Q: What is the starting design, and how does it sit on its target?

A: The target is a DsbD N-terminal domain-containing thiol:disulfide interchange protein from a gammaproteobacterium.

Target sequence: MIVGFFSLLSHAQIFDSNNFIPSPEEAFTLSADVENQSVLINFKLVPATYIYLDKIFLKDSKDLNINFKLLGKKKEKEDVFFGLIEIVDSDFKIKFSSENKEKISLNYQGCYENKVCYPSKMKNIIIKYDKKRISSVKID

Starting minibinder: MTREELLEAIRALKRRFRGNPEARAFLERAERLAREGKVSKIEAFVPKDGSGEVVFTLFVYDEERDAYLVVDEGRVRR

Computed backbone of the complex, before any changes:
């Protein structure tokens, strides 16, 4: 009588079930400031999150790009396809000129650990002027 | 990412890894799942652990969380 054993090998454990998965708004908290008539957008990142640097972009109401300066530490992640891509995994700021525009859209995209990646999020930056100077900036 | 963009990404990975049977098997399964709408995103990264491996990650979009949740992972040699 022959007894055969089938050994079932390990299953990939994809999900870490012991935690909240933060919402995109919980993972990435944005606030706005004005510094020397430039707009600053502050990104506060929950630990173990990161944002793709090349997926941050600003556009005006005519869908034209607005350049920004990154104030923060970049890191690299190696994508098989695109090679080294840049991420930010700690709090950072972006700084840009509003160019007399009243509405600028901001897109950003990131992930939480090896569990979740969020779609691109879009926020509107609403800028008010008093006598051609920025009087307020809001993230809508 | 559209289904068409996802399928194109998977096919490109299949070409990159055509000499690796384990990678090809994983990616063929991923392609079937993408066609069935059971996978909506793939990533492929080299971990920083010095293993010489590639990690493929499959995601499905979860409407309730507005997020792509990991549903499968495969590790293969380069």
């Amino acid at each position: 009588m022959i007894v055969g054993f089938f050994s079932l090998l390990s299953h990939a454990q994809i999900f870490d079930s012991n935690n909240f998965i933060p919402s995109p708004e919980e993972a990435f908290t944005l606030s706005a400031d004005v510094e020397n008539q430039s707009v600053l957008i502050n990104f506060k990142l929950v630990p173990a999150t990161y944002i793709y640097l090349d997926k941050i972009f600003l556009k005006d109401s005519k869908d034209l790009n607005i350049n920004f300066k990154l104030l923060g530490k970049k890191k690299e992640k190696e994508d098989v396809f695109f090679g080294l891509i840049e991420i930010v995994d700690s709090d950072f700021k972006i700084k840009f000129s509003s160019e007399n525009k009243e509405k600028i859209s901001l897109n950003y995209q990131g992930c939480y650990e090896n569990k979740v990646c969020y779609p691109s999020k879009m926020k509107n930056i609403i800028i008010k002027y008093d006598k051609k100077r920025i009087s307020s900036v809001k993230i809508d | 990412m559209t289904r068409e963009e996802l399928l194109e990404a998977i096919r490109a990975l299949k070409r990159r890894f055509r000499g690796n049977p384990e990678a090809r098997a994983f990616l063929e399964r991923a392609e079937r799942l993408a066609r069935e709408g059971k996978v909506s995103k793939i990533e492929a990264f080299v971990p920083k652990d010095g293993s010489g491996e590639v990690v493929f990650t499959l995601f499905v979009y979860d409407e309730e969380r507005d997020a792509y949740l990991v549903v499968d992972e495969g590790r293969v040699r380069r």

Every structure and binding outcome discussed here is a computational prediction, not a measurement. The binder's first strand pairs backbone to backbone with target Glu78 and Val80, and its third strand with target Lys115 and Cys117. Its first helix rests against target Val80 and Phe81. Each design is compared with the template, the best sequence up to that point.

Q: Does changing the binder's Ala44 to Gly strengthen binding?

A: No, predicted binding gets weaker. This first-strand residue keeps its backbone hydrogen bond with target Val80 but stops packing against it, and neighbouring Phe45 loses contact with target Glu78 and Asp79. Glycine removes a methyl group and probably makes the strand floppier.

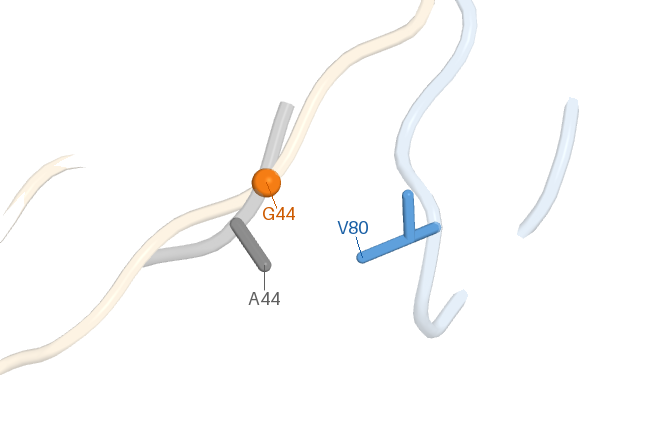
Ala44 to Gly beside target Val80, with the old side chain gray, the new one orange and target residues blue. The close-ups each come from a single predicted structure, whose polar contacts are dashed; some don't hold up in repeat predictions, and the text doesn't count them.

Q: How does a design with Glu43 to Asp and Ala44 to Leu fare?

A: It is predicted to fare far worse, with no reliable binding arrangement. Aspartate may be too short for Glu43's hydrogen bond to target Tyr52, and leucine may crowd target Val80, but this design cannot separate them.

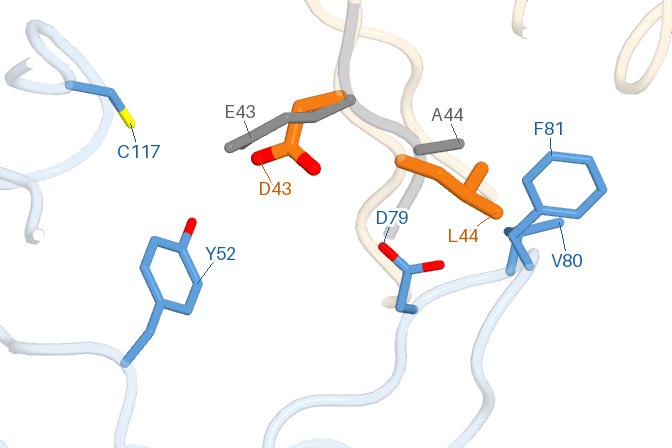
Glu43 to Asp and Ala44 to Leu, overlaid on the template's pose near target Tyr52, Val80 and Phe81.

Q: What is the expected outcome of Ala44 to Met?

A: Probably greatly diminished binding, with no convincing complex. Alanine sits against target Val80 just where the backbones pair, and even a flexible side chain of methionine's length seems not to fit.

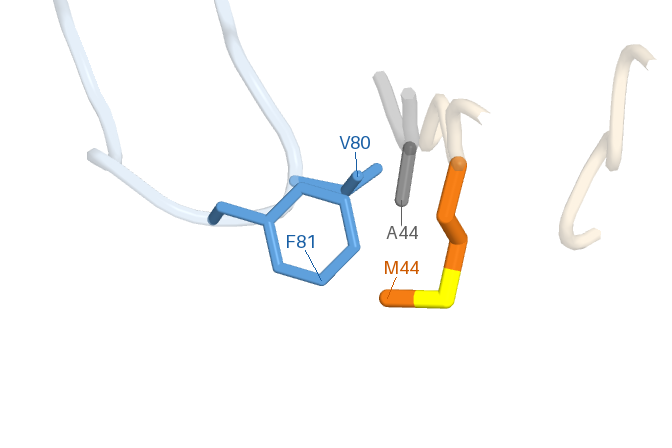
Ala44 to Met beside target Val80 and Phe81.

Q: Would Asp72 to Leu make the binder lose grip?

A: Yes, its predicted grip loosens. Neither residue at this third-strand position steadily touches the target. Binder Glu43 loses its hydrogen bond to target Tyr52, and Phe45 its contact with target Ile85, so the effect may be indirect.

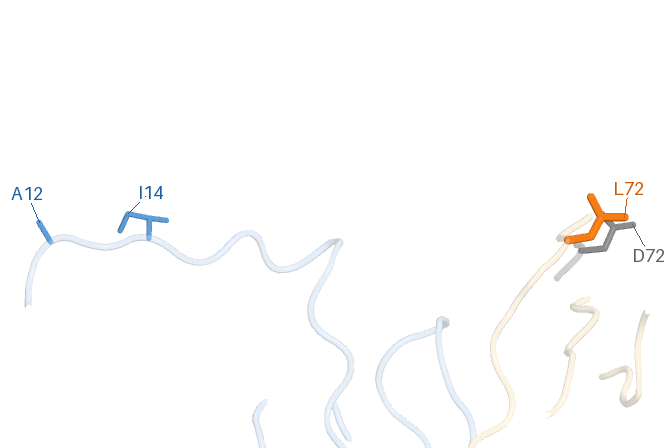
Asp72 to Leu, shown with target Ala12 and Ile14.

Q: Is Glu43 to Gln favourable or unfavourable?

A: Favourable in the prediction, so Gln43 enters the template. Glutamine keeps the hydrogen bond to target Tyr52, with the same reach and no charge, which may be easier to bury. The contacts alone do not explain the gain, since binder Phe45 actually loses some packing.

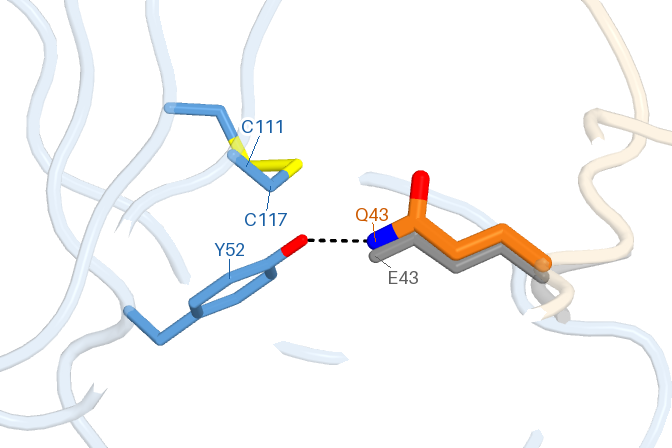
Glu43 to Gln among target Tyr52, Cys111 and Cys117.

Q: Would skipping a design with Ala44 to Glu and Leu69 to Tyr mean missing a better binder?

A: No, predicted binding declines sharply, and the binder's placement becomes uncertain. Ala44 against target Val80 and third-strand Leu69 against target Val116 both become larger and more polar. Crowding at position 44 could be enough, so tyrosine's effect is unknown.

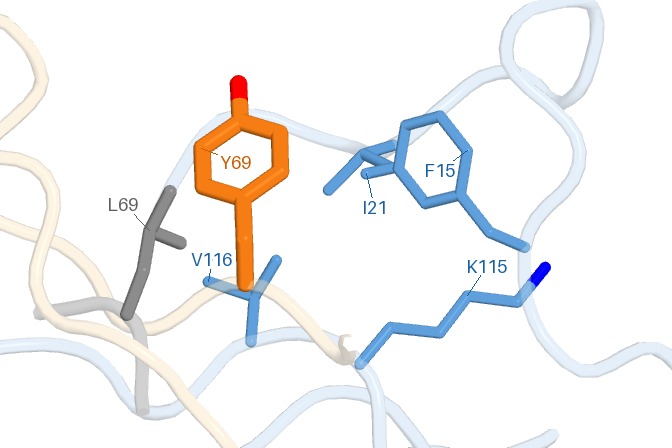
Leu69 to Tyr near target Ile21, Lys115 and Val116.

Q: Does Ala9 to Arg strengthen binding?

A: Yes, modelled binding is stronger, and Arg9 is carried forward. From the first helix, alanine only grazes target Phe81, whereas arginine forms a salt bridge with target Asp79 and lies against Phe82. Its length and charge plausibly suit this acidic, aromatic loop. Binder Lys41 also gains contact with target Cys117.

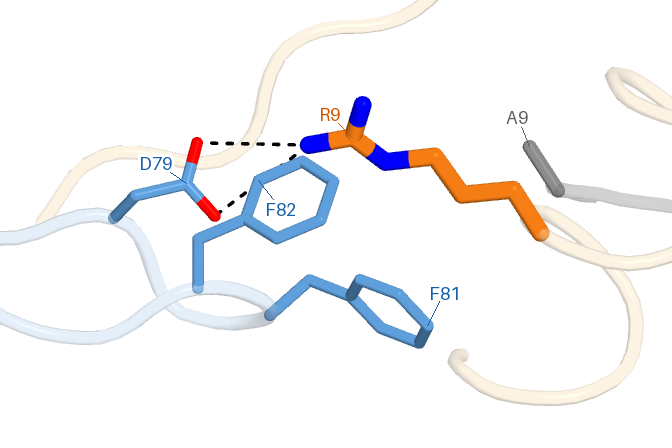
Ala9 to Arg beside target Asp79, Phe81 and Phe82.

Q: How do Val60 to Gln and Val70 to Ala fare together?

A: They fare better in the prediction, and both join the template. Position 60, on the second strand, has no lasting target contact either way. Ala70 keeps valine's backbone hydrogen bond and packing with target Lys115, while binder Leu13 now meets target Val80. The binder may settle differently, but neither substitution can be credited alone.

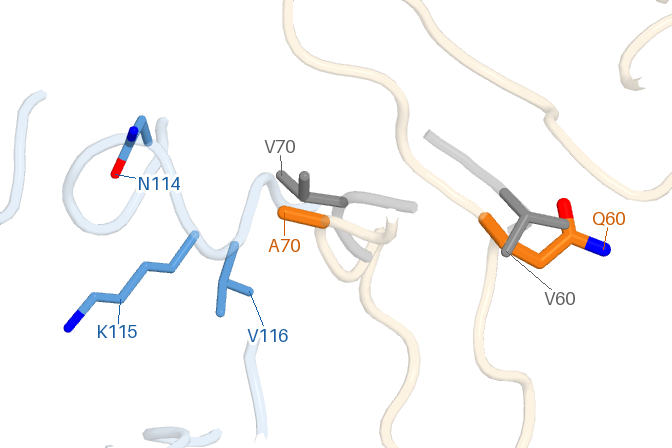
Val60 to Gln and Val70 to Ala, shown with target Asn114, Lys115 and Val116.

Q: What should be expected of Tyr61 to Phe?

A: Probably unchanged binding, so Tyr61 stays. On the second strand, tyrosine just brushes target Pro119, while phenylalanine packs against it. Aromatic rings suit proline, but the closer contact brings no clear gain.

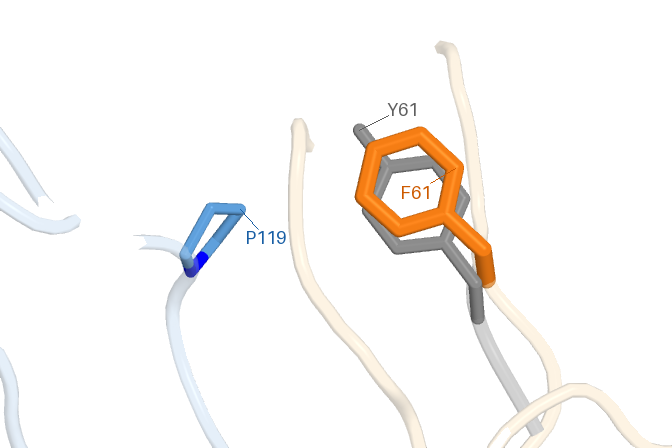
Tyr61 to Phe beside target Pro119.

Q: Would Arg16 to Ile loosen the binder's grip?

A: No, the computed grip stays about the same, and Arg16 remains. Isoleucine still packs from the helix against target Val80 but cannot make arginine's hydrogen bond to that residue's backbone. The bond appears dispensable.

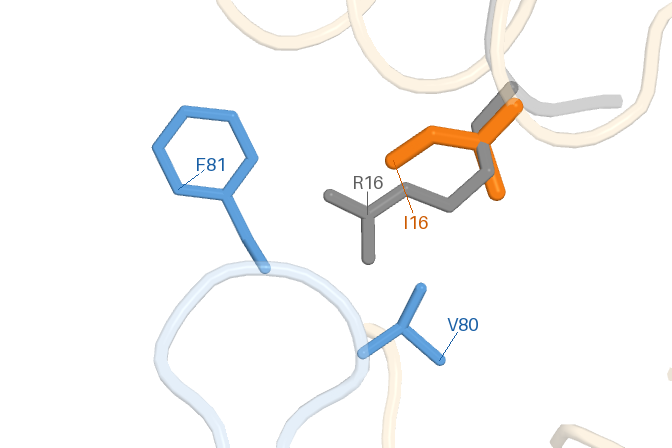
Arg16 to Ile beside target Val80 and Phe81.

Q: Is Gln43 to Ile with Ala44 to Lys favourable or unfavourable?

A: Strongly unfavourable in the prediction, which finds no dependable fit. Isoleucine's side chain cannot hydrogen bond to target Tyr52, and lysine puts a long, charged chain beside target Val80. Their separate shares are unresolved here.

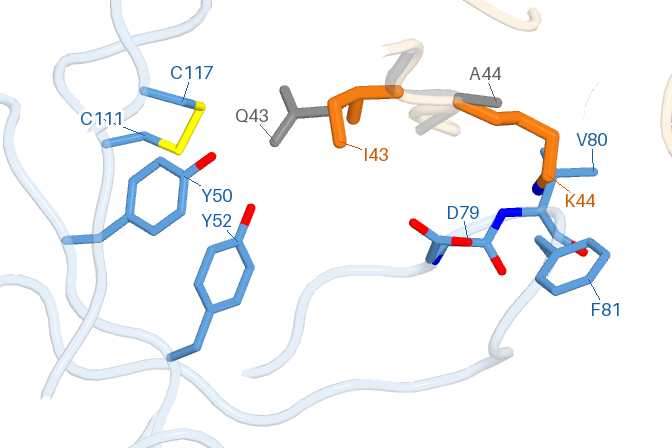
Gln43 to Ile and Ala44 to Lys, overlaid on the template's pose near target Tyr52, Val80 and Phe81.

Q: Would passing over Arg9 to Phe with Lys41 to Tyr mean missing a better binder?

A: No, it is predicted to bind about the same, and the template stands. Here Arg9 packs against target Phe82 without its earlier salt bridge, and phenylalanine touches both Phe81 and Phe82. On the first strand, Tyr41 meets target Cys117 as lysine does. Binder Leu13 loses contact with target Val80, perhaps offsetting the added aromatic packing.

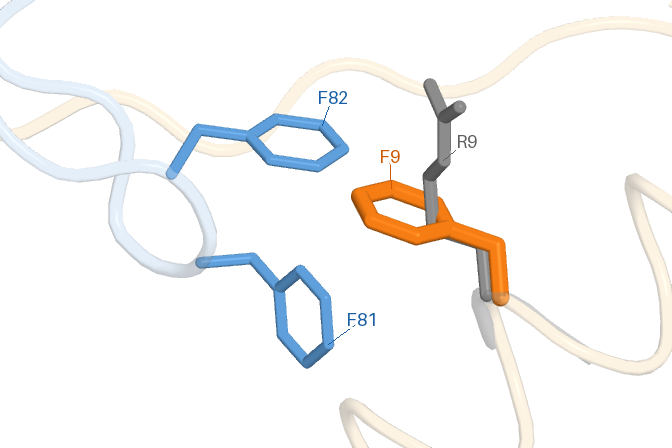
Arg9 to Phe beside target Phe81 and Phe82.

Q: Does Ala44 to Leu alone strengthen binding?

A: No, predicted binding gets much weaker, with no credible docked arrangement. Leucine is therefore disruptive without any change at position 43. Although hydrophobic like target Val80, it probably holds the backbones too far apart to pair.

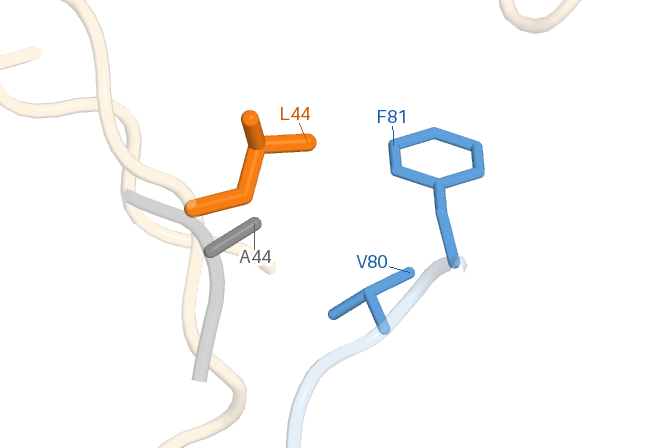
Ala44 to Leu beside target Val80 and Phe81.

Q: How does Leu69 to Val compare with the template?

A: About equally in the prediction, so Leu69 stays. Leucine packs against target Ile21 and Val116, whereas the shorter valine only skims Ile21 and Lys115. That packing may matter little, or valine's preference for strands may compensate.

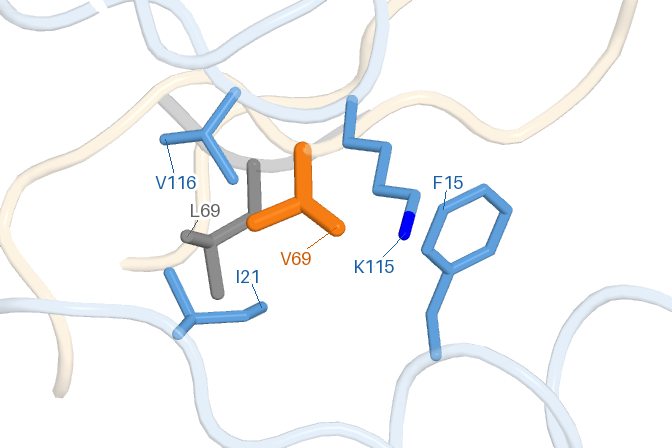
Leu69 to Val near target Ile21, Lys115 and Val116.

Q: What is the expected outcome of Ala44 to Lys by itself?

A: Probably much poorer binding, and no trustworthy complex emerges. Nearby acidic target residues evidently do not rescue the positive charge. As with methionine and leucine, the likely problem is bulk where alanine fits against target Val80.

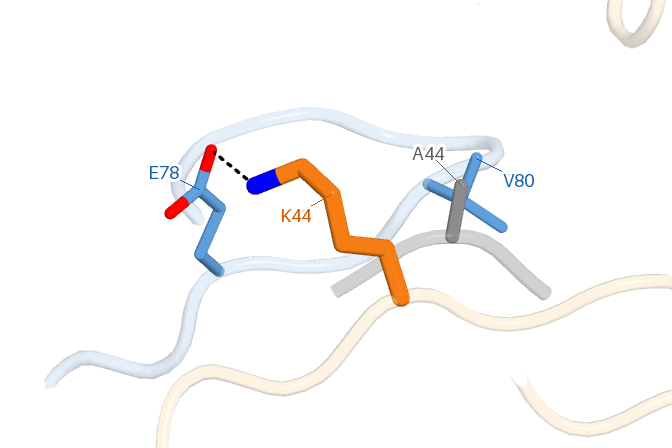
Ala44 to Lys beside target Glu78 and Val80.

Q: With Tyr68 to Val and Ala70 to Met, would the binder lose grip?

A: Yes, its modelled grip loosens greatly. Both third-strand positions keep their backbone bonds and packing with target Cys117 and Lys115. However, valine lacks tyrosine's contact with target Pro119, and binder Asp66 loses its salt bridge to target Lys121. Either substitution, or both, could be responsible.

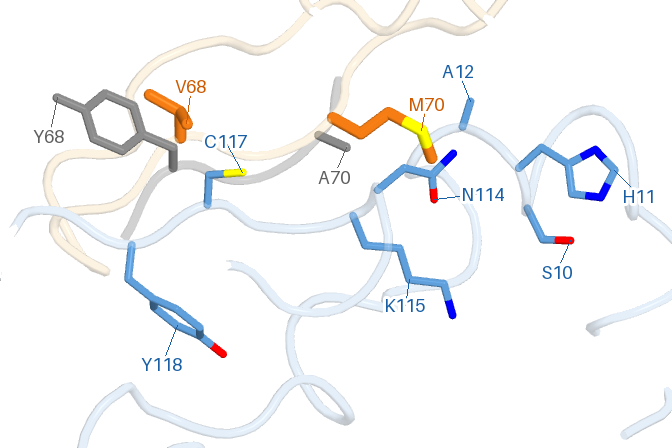
Tyr68 to Val and Ala70 to Met near target Lys115, Cys117 and Tyr118.

Q: Is Tyr68 to Glu favourable or unfavourable?

A: Unfavourable, by prediction. The backbone bond with target Cys117 survives, but packing against Cys117 and Pro119 disappears. A charged carboxylate is probably a poor replacement for a ring covering these nonpolar residues.

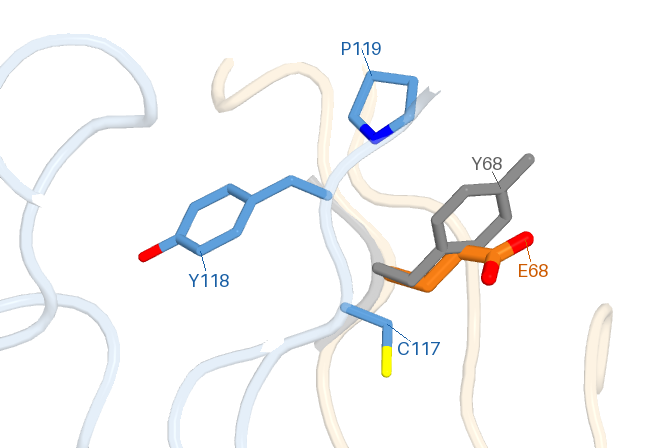
Tyr68 to Glu beside target Cys117, Tyr118 and Pro119.

Q: Would leaving out Asp66 to Glu with Ala67 to Asn mean missing a better binder?

A: No, computed binding declines steeply. At the start of the third strand, glutamate keeps aspartate's charge but loses the salt bridge to target Lys121, merely grazing Pro119. Asparagine retains alanine's contact with target Tyr118 and adds Val116, placing a polar group against hydrophobic surface. Either change could account for the decline.

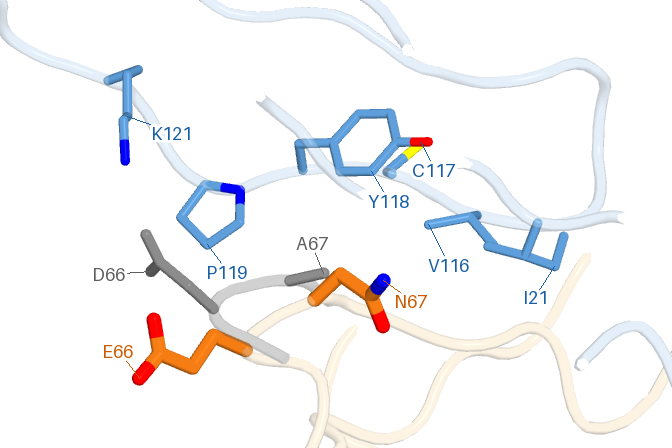
Asp66 to Glu and Ala67 to Asn near target Val116, Tyr118, Pro119 and Lys121.

Q: Does Arg16 to Val strengthen binding?

A: No, predicted binding stays about the same, and Arg16 is retained. Valine loses the hydrogen bond to target Val80 and hardly reaches that residue. Together with isoleucine, this suggests that position 16 contributes little.

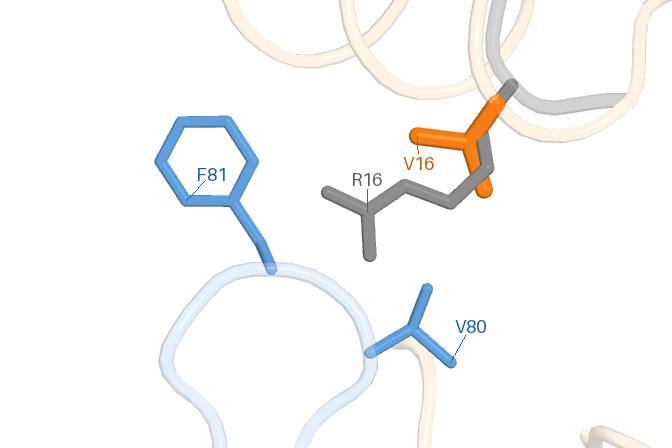
Arg16 to Val beside target Val80 and Phe81.

Q: Which design is best overall?

A: The one carrying Ala9 to Arg, Glu43 to Gln, Val60 to Gln and Val70 to Ala. It is predicted to bind far better than the start, with a confidently modelled interface.

Final sequence: MTREELLERIRALKRRFRGNPEARAFLERAERLAREGKVSKIQAFVPKDGSGEVVFTLFQYDEERDAYLAVDEGRVRR

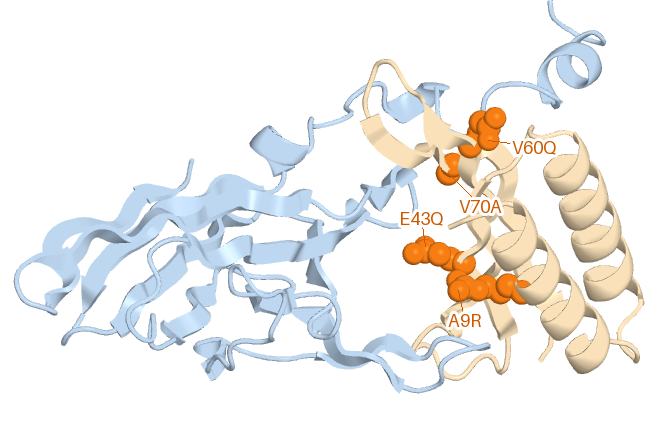
The final complex, with the target pale blue, the binder pale orange and side chains that differ from the start as orange spheres.

Q: What does this target want from a binder?

A: The predictions favour two paired strands, with binder positions 44 and 46 bonding to target Val80 and Glu78, and positions 68 and 70 to target Cys117 and Lys115. Position 44 is best as alanine, since glycine is worse and every larger residue tried appears disruptive.

They also favour neutral, hydrogen-bonding glutamine at 43 facing target Tyr52, a long side chain such as arginine at 9 reaching target Phe82, and tyrosine at 68 covering target Cys117 and Pro119. Gln60 and Ala70 are supported only as a pair, as is keeping Asp66 and Ala67 by target Lys121 and Tyr118. Positions 16, 61 and 69 tolerate the single hydrophobic replacements tried, without gain.

The predictions argue against bulk at 44, loss of the ring at 68, and leucine in place of Asp72, even though that position makes no steady target contact.